Student: The target is a DUF302 domain-containing protein from Actinomycetes.

Target sequence: MASPVADVAYEAHRLIVDTGAPFEEFRERYERAVPTLDTPLFEQFMEEDADWSTVQRATDQNAPHGFIIYWSFDNTALLRLAGDRWRSVQYLMGNHTIAQRMFHHDPAVMLYAPLRTEIYQDAEGVTRFAIDRPSAQFGGFGDPAITAVGIELDHKVAALLEFLGAPVPEQLTDGHSAPGAPGGARPNSS

Starting binder sequence: SRDRRIKLALALQELGQLKAQFAFTGLLILALDDDARSPPSRYLKRALGVSPDAPGGREGRRILWRASKRQYERARRRIVRRIRRLLS

Tutor: All the structures and binding effects we discuss come from computer prediction, and none is a laboratory measurement.

Student: The first trial pairs Tyr43→Ile with Arg58→Ile in the binder. What happens?

Tutor: It is a poorer predicted binder than the starting design, which we keep. Tyr43, in the binder's second helix, lies against the target's Phe103 and Pro107, while Arg58, in the third, forms a salt bridge with the target's Asp49. Isoleucine offers neither a ring nor a charge, so either edit could be responsible. The new design has no reliable placement on the target from which to read contacts.

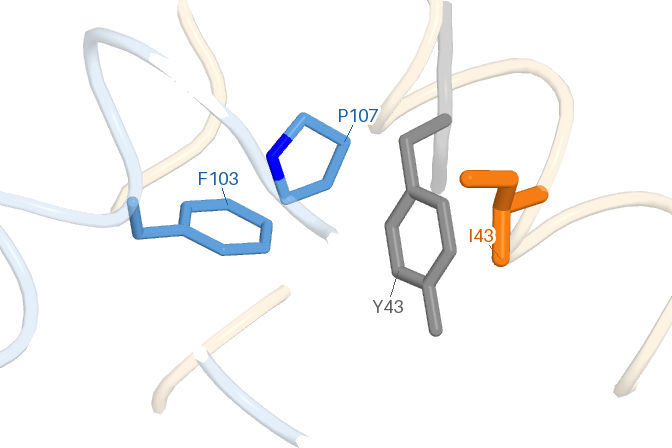
Tyr43→Ile beside the target's Phe103 and Pro107, with the old side chain in gray, the new one in orange and target residues in blue. In every panel, a dashed line is a polar contact in that particular model; only those that persist from model to model count as bonds in the text.

Student: What about Ala20→Leu with Phe24→Leu, in the binder's first helix?

Tutor: That scores below the starting design and is dropped. Ala20 sits against the target's Tyr70 and Trp71, and Phe24 nestles among its Tyr70, His96, Ala99, Met110 and Pro114. Leucine might crowd the first spot or underfill the second, but the edited binder's position is too uncertain to tell.

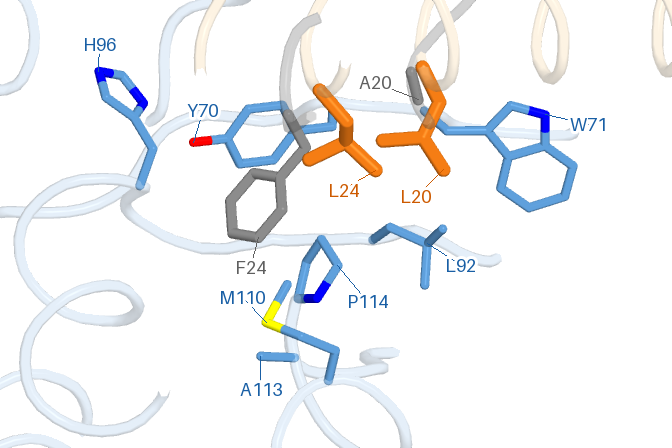
Phe24→Leu and Ala20→Leu, with target residues including Tyr70, Trp71, His96 and Met110.

Student: And Leu30→Ile together with Leu44→Val?

Tutor: The pair is a predicted loss, so the original stays. The binder's Leu30 touches the target's Phe45, Met46, Asp49 and Trp52, and its Leu44 meets the target's Phe103. Both replacements are still hydrophobic, but they branch close to the backbone, which changes their shape and suits a helix less well. That may matter, though no dependable bound structure emerges to check.

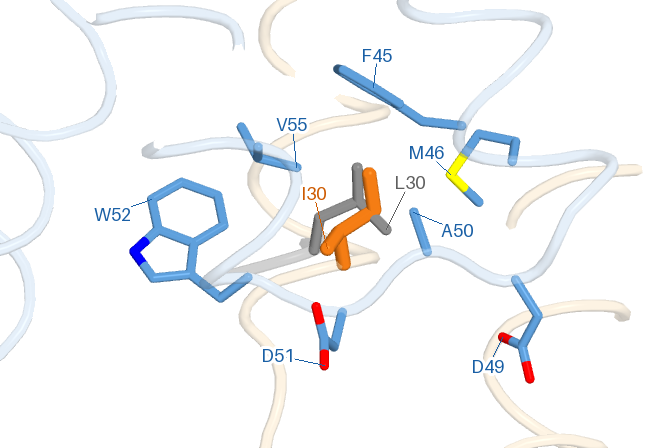
Leu30→Ile near the target's Phe45, Met46, Asp49 and Trp52.

Student: How do Asp33→Ser and Arg61→Lys fare?

Tutor: By the model, that design is less likely to bind, and it is set aside. Asp33, in a binder loop, only grazes the target's His104, while Arg61 makes another salt bridge to the target's Asp49. Lysine keeps the charge but lacks arginine's broad hydrogen-bonding tip. With paired edits and no clear docking arrangement, the cause stays open.

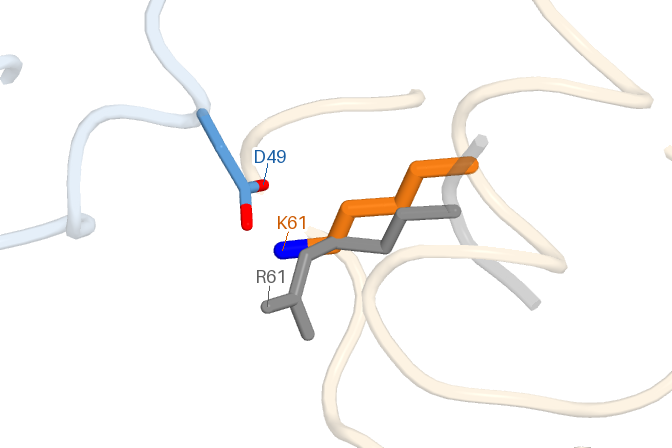
Arg61→Lys beside the target's Asp49.

Student: What does Phe24→His do by itself?

Tutor: It scores below the starting design, so the binder keeps Phe24. The complex is again uncertain, but here a single edit is responsible. Histidine is smaller and more polar, and I infer that it is a poor match for the largely hydrophobic pocket around the target's Tyr70, Met110 and Pro114.

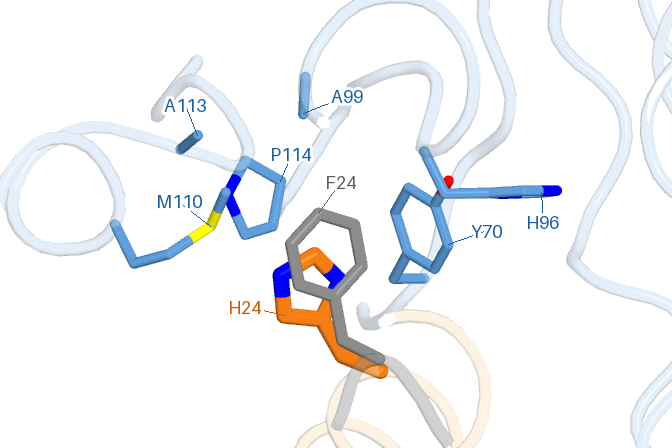
Phe24→His among the target's Tyr70, His96, Ala99, Met110, Ala113 and Pro114.

Student: And Ala31→Glu?

Tutor: This is a predicted loss, and we discard it. The binder's Ala31 tucks against the target's Trp52 and Gln100. The model cannot settle where the variant sits, but a spot that suits a methyl group plausibly has trouble accommodating a longer, charged side chain.

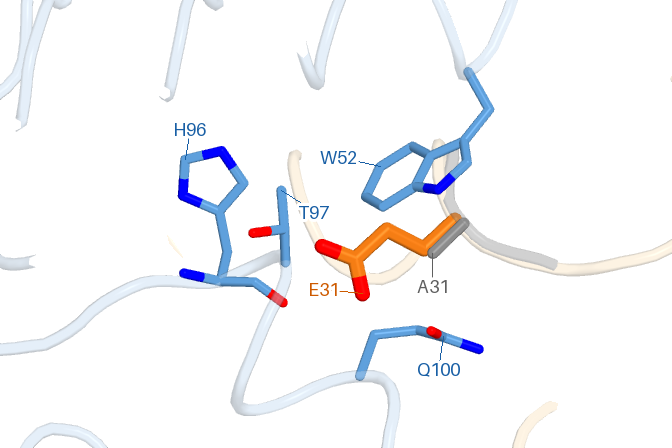
Ala31→Glu near the target's Trp52, His96, Thr97 and Gln100.

Student: What comes of Gln13→Val, in the first helix?

Tutor: It scores about level with the starting design, which remains the best design so far. Valine touches the target's Trp71 and Phe73 just as glutamine does, suggesting that a polar tip is dispensable here. Elsewhere, the binder's Trp65 stops leaning on the target's Glu47.

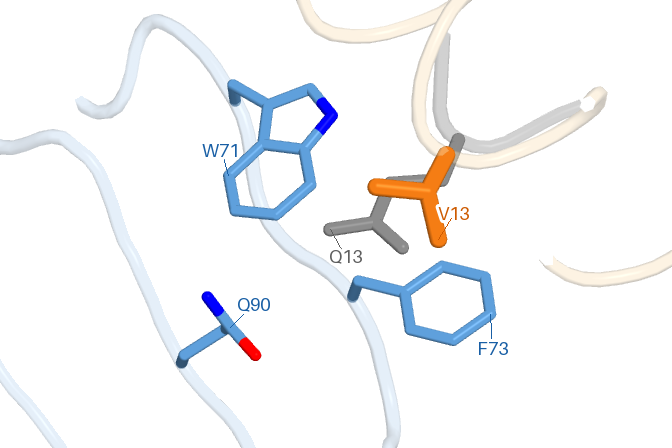
Gln13→Val beside the target's Trp71, Phe73 and Gln90.

Student: The next trial combines Arg5→Gln and Leu18→Ala.

Tutor: That gives a better predicted binder, and both edits are carried forward. In the first helix, Gln5 rests on the target's Leu81 as arginine did, position 18 has no lasting target contact either way, and Ile6 now reaches the target's Leu78. Removing a charge beside a hydrophobic patch may help, but the contacts explain little and neither edit is tested alone.

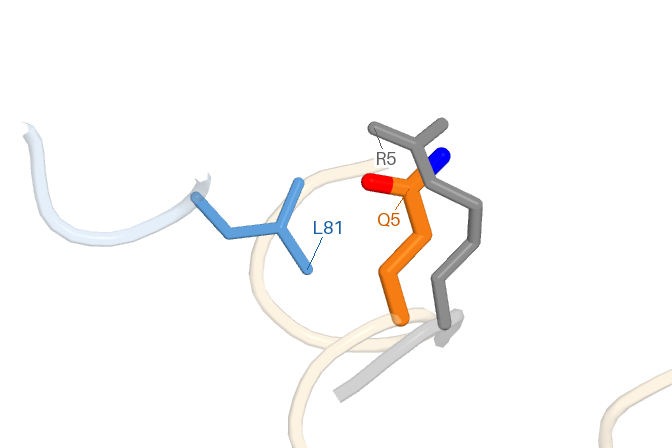
Arg5→Gln next to the target's Leu81.

Student: What about Gly16→Phe with Gly26→Ile?

Tutor: The predicted loss is large, so neither is kept. Both glycines lie in the binder's first helix, Gly16 brushing the target's Trp71 and Gly26 its Met46. They may mark places where the helix passes too close for a bulky side chain. The variant has no trustworthy pose, so I cannot say which position objects.

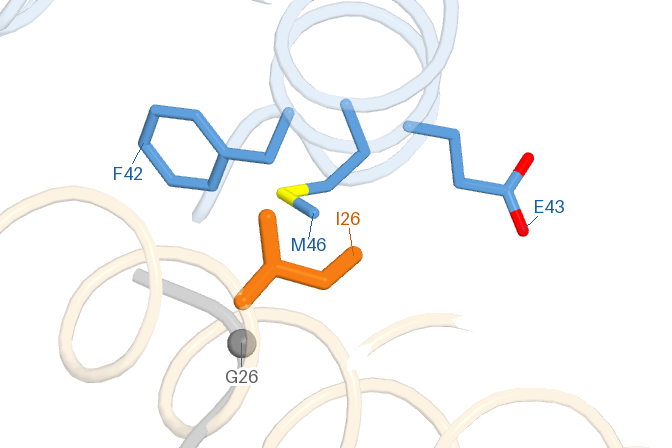
Gly26→Ile near the target's Phe42, Glu43 and Met46.

Student: How does Ala9→Val with Lys69→Ala compare?

Tutor: It is roughly even with the best design so far and is not adopted. In the binder's first helix, Val9 turns alanine's faint contact with the target's Phe73 and Leu78 into a firm one. In the third, Ala69 gives up lysine's salt bridge to the target's Glu47, and the binder's Phe24 also loses touch with the target's Ala99. These effects may cancel, or each may be small.

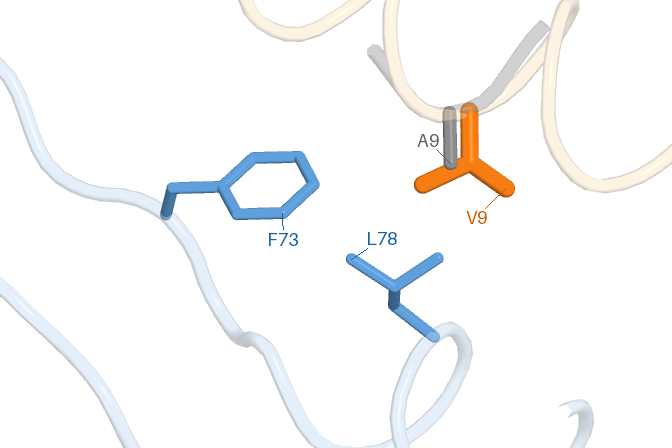
Ala9→Val beside the target's Phe73 and Leu78.

Student: And Ala9→Phe with Trp65→Leu?

Tutor: Together they score above the best design so far, and both stay. The binder's Phe9 spreads across the target's Phe73, Ala77 and Leu78, a hydrophobic surface that alanine hardly reaches. Leu65, in the third helix, keeps tryptophan's contact with the target's Met46 but loses its hydrogen bond to Glu47. The binder's Phe22 picks up that methionine as Ile29 leaves it, and Phe24 slips off the target's Ala99. Filling space at position 9 is a plausible explanation, though the credit belongs to the pair.

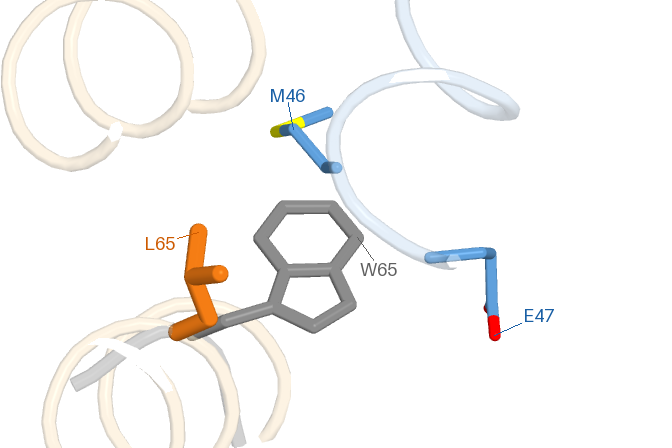
Trp65→Leu beside the target's Met46 and Glu47.

Student: What happens with Phe24→Trp and Tyr43→Leu?

Tutor: The design is far less likely to bind, by the model, and is dropped. The binder's Trp24 keeps phenylalanine's neighbors and adds the target's Ala99, while Leu43 holds the target's Pro107 but loses Phe103. The binder's Gln13 also loses a backbone hydrogen bond with the target's Trp71, and Leu28 parts from the target's Gln100. An oversized ring at 24 could displace the helix, or the missing ring at 43 could be the cost.

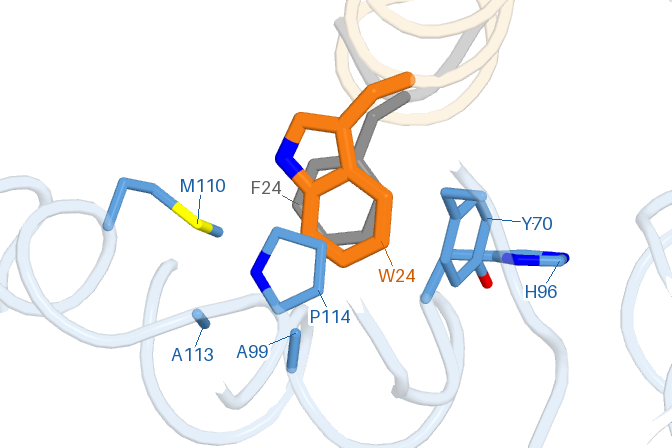
Phe24→Trp among the target's Tyr70, His96, Ala99, Met110, Ala113 and Pro114.

Student: What about Leu44→Phe alone?

Tutor: It is a predicted gain and joins the best design so far. The binder's position 44 still meets the target's Phe103, now with one aromatic ring against another, which may be a better fit. Other contacts shift too. The binder's Gln13 trades its backbone hydrogen bond with the target's Trp71 for a hydrogen bond to Gln90. The binder's Phe24 regains the target's Ala99, and Leu28 leaves the target's Phe103.

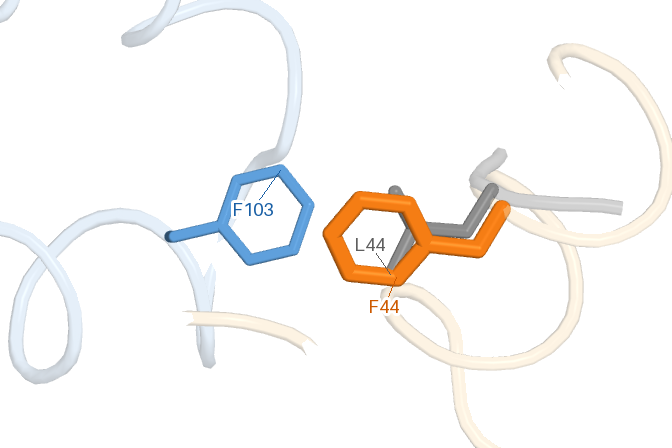
Leu44→Phe next to the target's Phe103.

Student: And Lys19→Phe, in the first helix?

Tutor: The model makes this more likely to bind, so it is carried forward. The binder's Lys19 has no consistent partner on the target, whereas phenylalanine settles against the target's Thr39 and Phe42. The binder's Phe22 now meets that same target ring. The edit seems to extend the interface by building a small aromatic cluster.

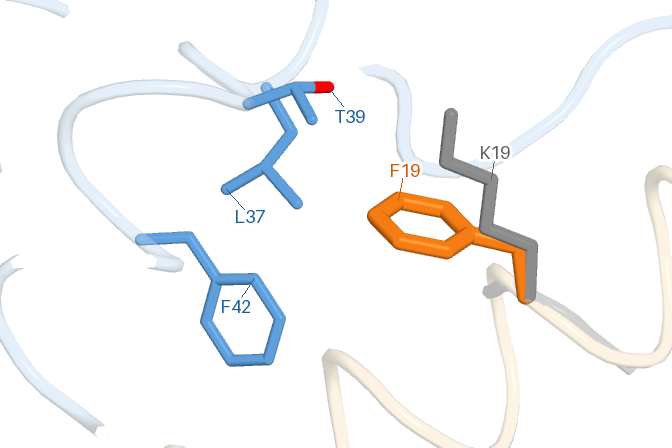
Lys19→Phe near the target's Leu37, Thr39 and Phe42.

Student: What does Lys7→Ala do?

Tutor: Predicted binding is essentially unchanged, and Lys7 stays. Neither side chain keeps up a contact with the target from this spot in the binder's first helix, so there is probably little to gain or lose.

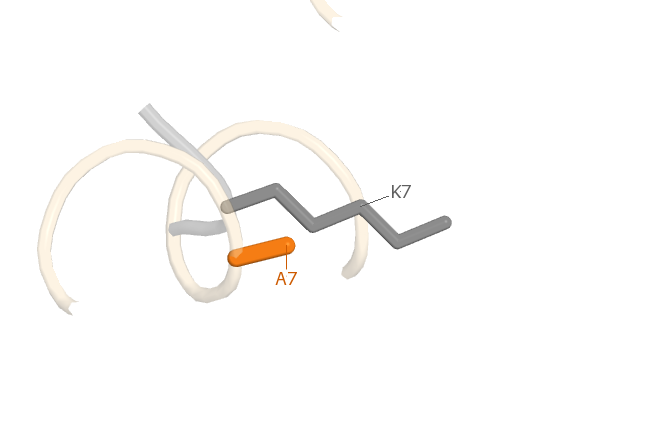
Lys7→Ala, with no target residue near enough to be drawn.

Student: How about Asp33→Pro with Leu65→Trp?

Tutor: The pair scores on a par with the best design so far and is not taken up. The binder's loop position 33 stays clear of the target either way. The restored Trp65 touches the target's Phe42 as well as Met46, and the binder's Leu30 replaces Phe22 against that methionine. Position 65 appears to accept either hydrophobic side chain.

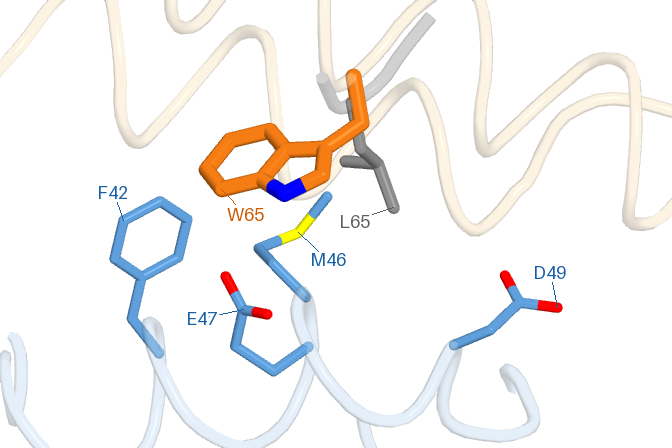
Leu65→Trp near the target's Phe42, Met46, Glu47 and Asp49.

Student: Which design is best overall?

Tutor: The one carrying Arg5→Gln, Ala9→Phe, Leu18→Ala, Lys19→Phe, Leu44→Phe and Trp65→Leu. It is a far better predicted binder than the start, and its modelled interface is confident.

Final binder sequence: SRDRQIKLFLALQELGQAFAQFAFTGLLILALDDDARSPPSRYFKRALGVSPDAPGGREGRRILLRASKRQYERARRRIVRRIRRLLS

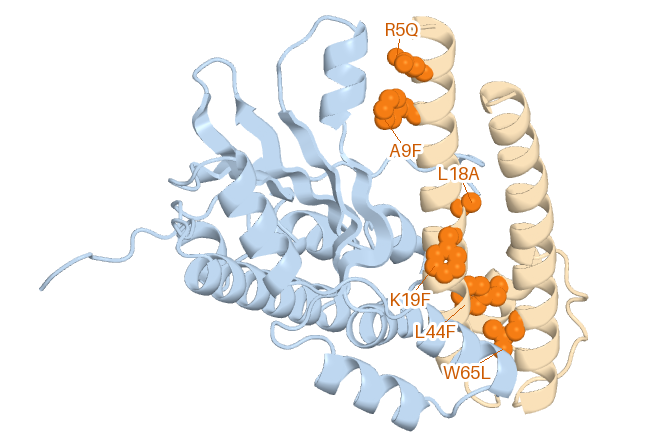
The whole final complex, with the target in pale blue, the binder in pale orange and the side chains that differ from the start as orange spheres.

Student: So what does this target want from a binder?

Tutor: The predictions favor a long, largely hydrophobic helical face, with aromatic rings where there is room. The binder's Ile6 and Phe9 cover the target's Leu78 and Leu81, Phe19 and Phe22 gather around its Phe42, and Phe24 fills the pocket by its Tyr70 and Met110. The binder's Leu30 lies against the target's Phe45 and Trp52. From the second helix, Tyr43 and Phe44 meet the target's Phe103, and from the third, Arg58 and Arg61 pair with its Asp49. The rings at 19 and 44 have the clearest support, since each brings a predicted gain alone.

In the binder, the predictions argue against histidine at 24 and glutamate at 31. On the weaker evidence of paired edits, they also discourage adding bulk at 16, 20 or 26, resizing Phe24, swapping Leu30 for isoleucine, and replacing Tyr43 or the arginines at 58 and 61. Positions 7, 13 and 65 look more forgiving. The favored approach is to add hydrophobic contact at open spots while leaving snug ones as they are.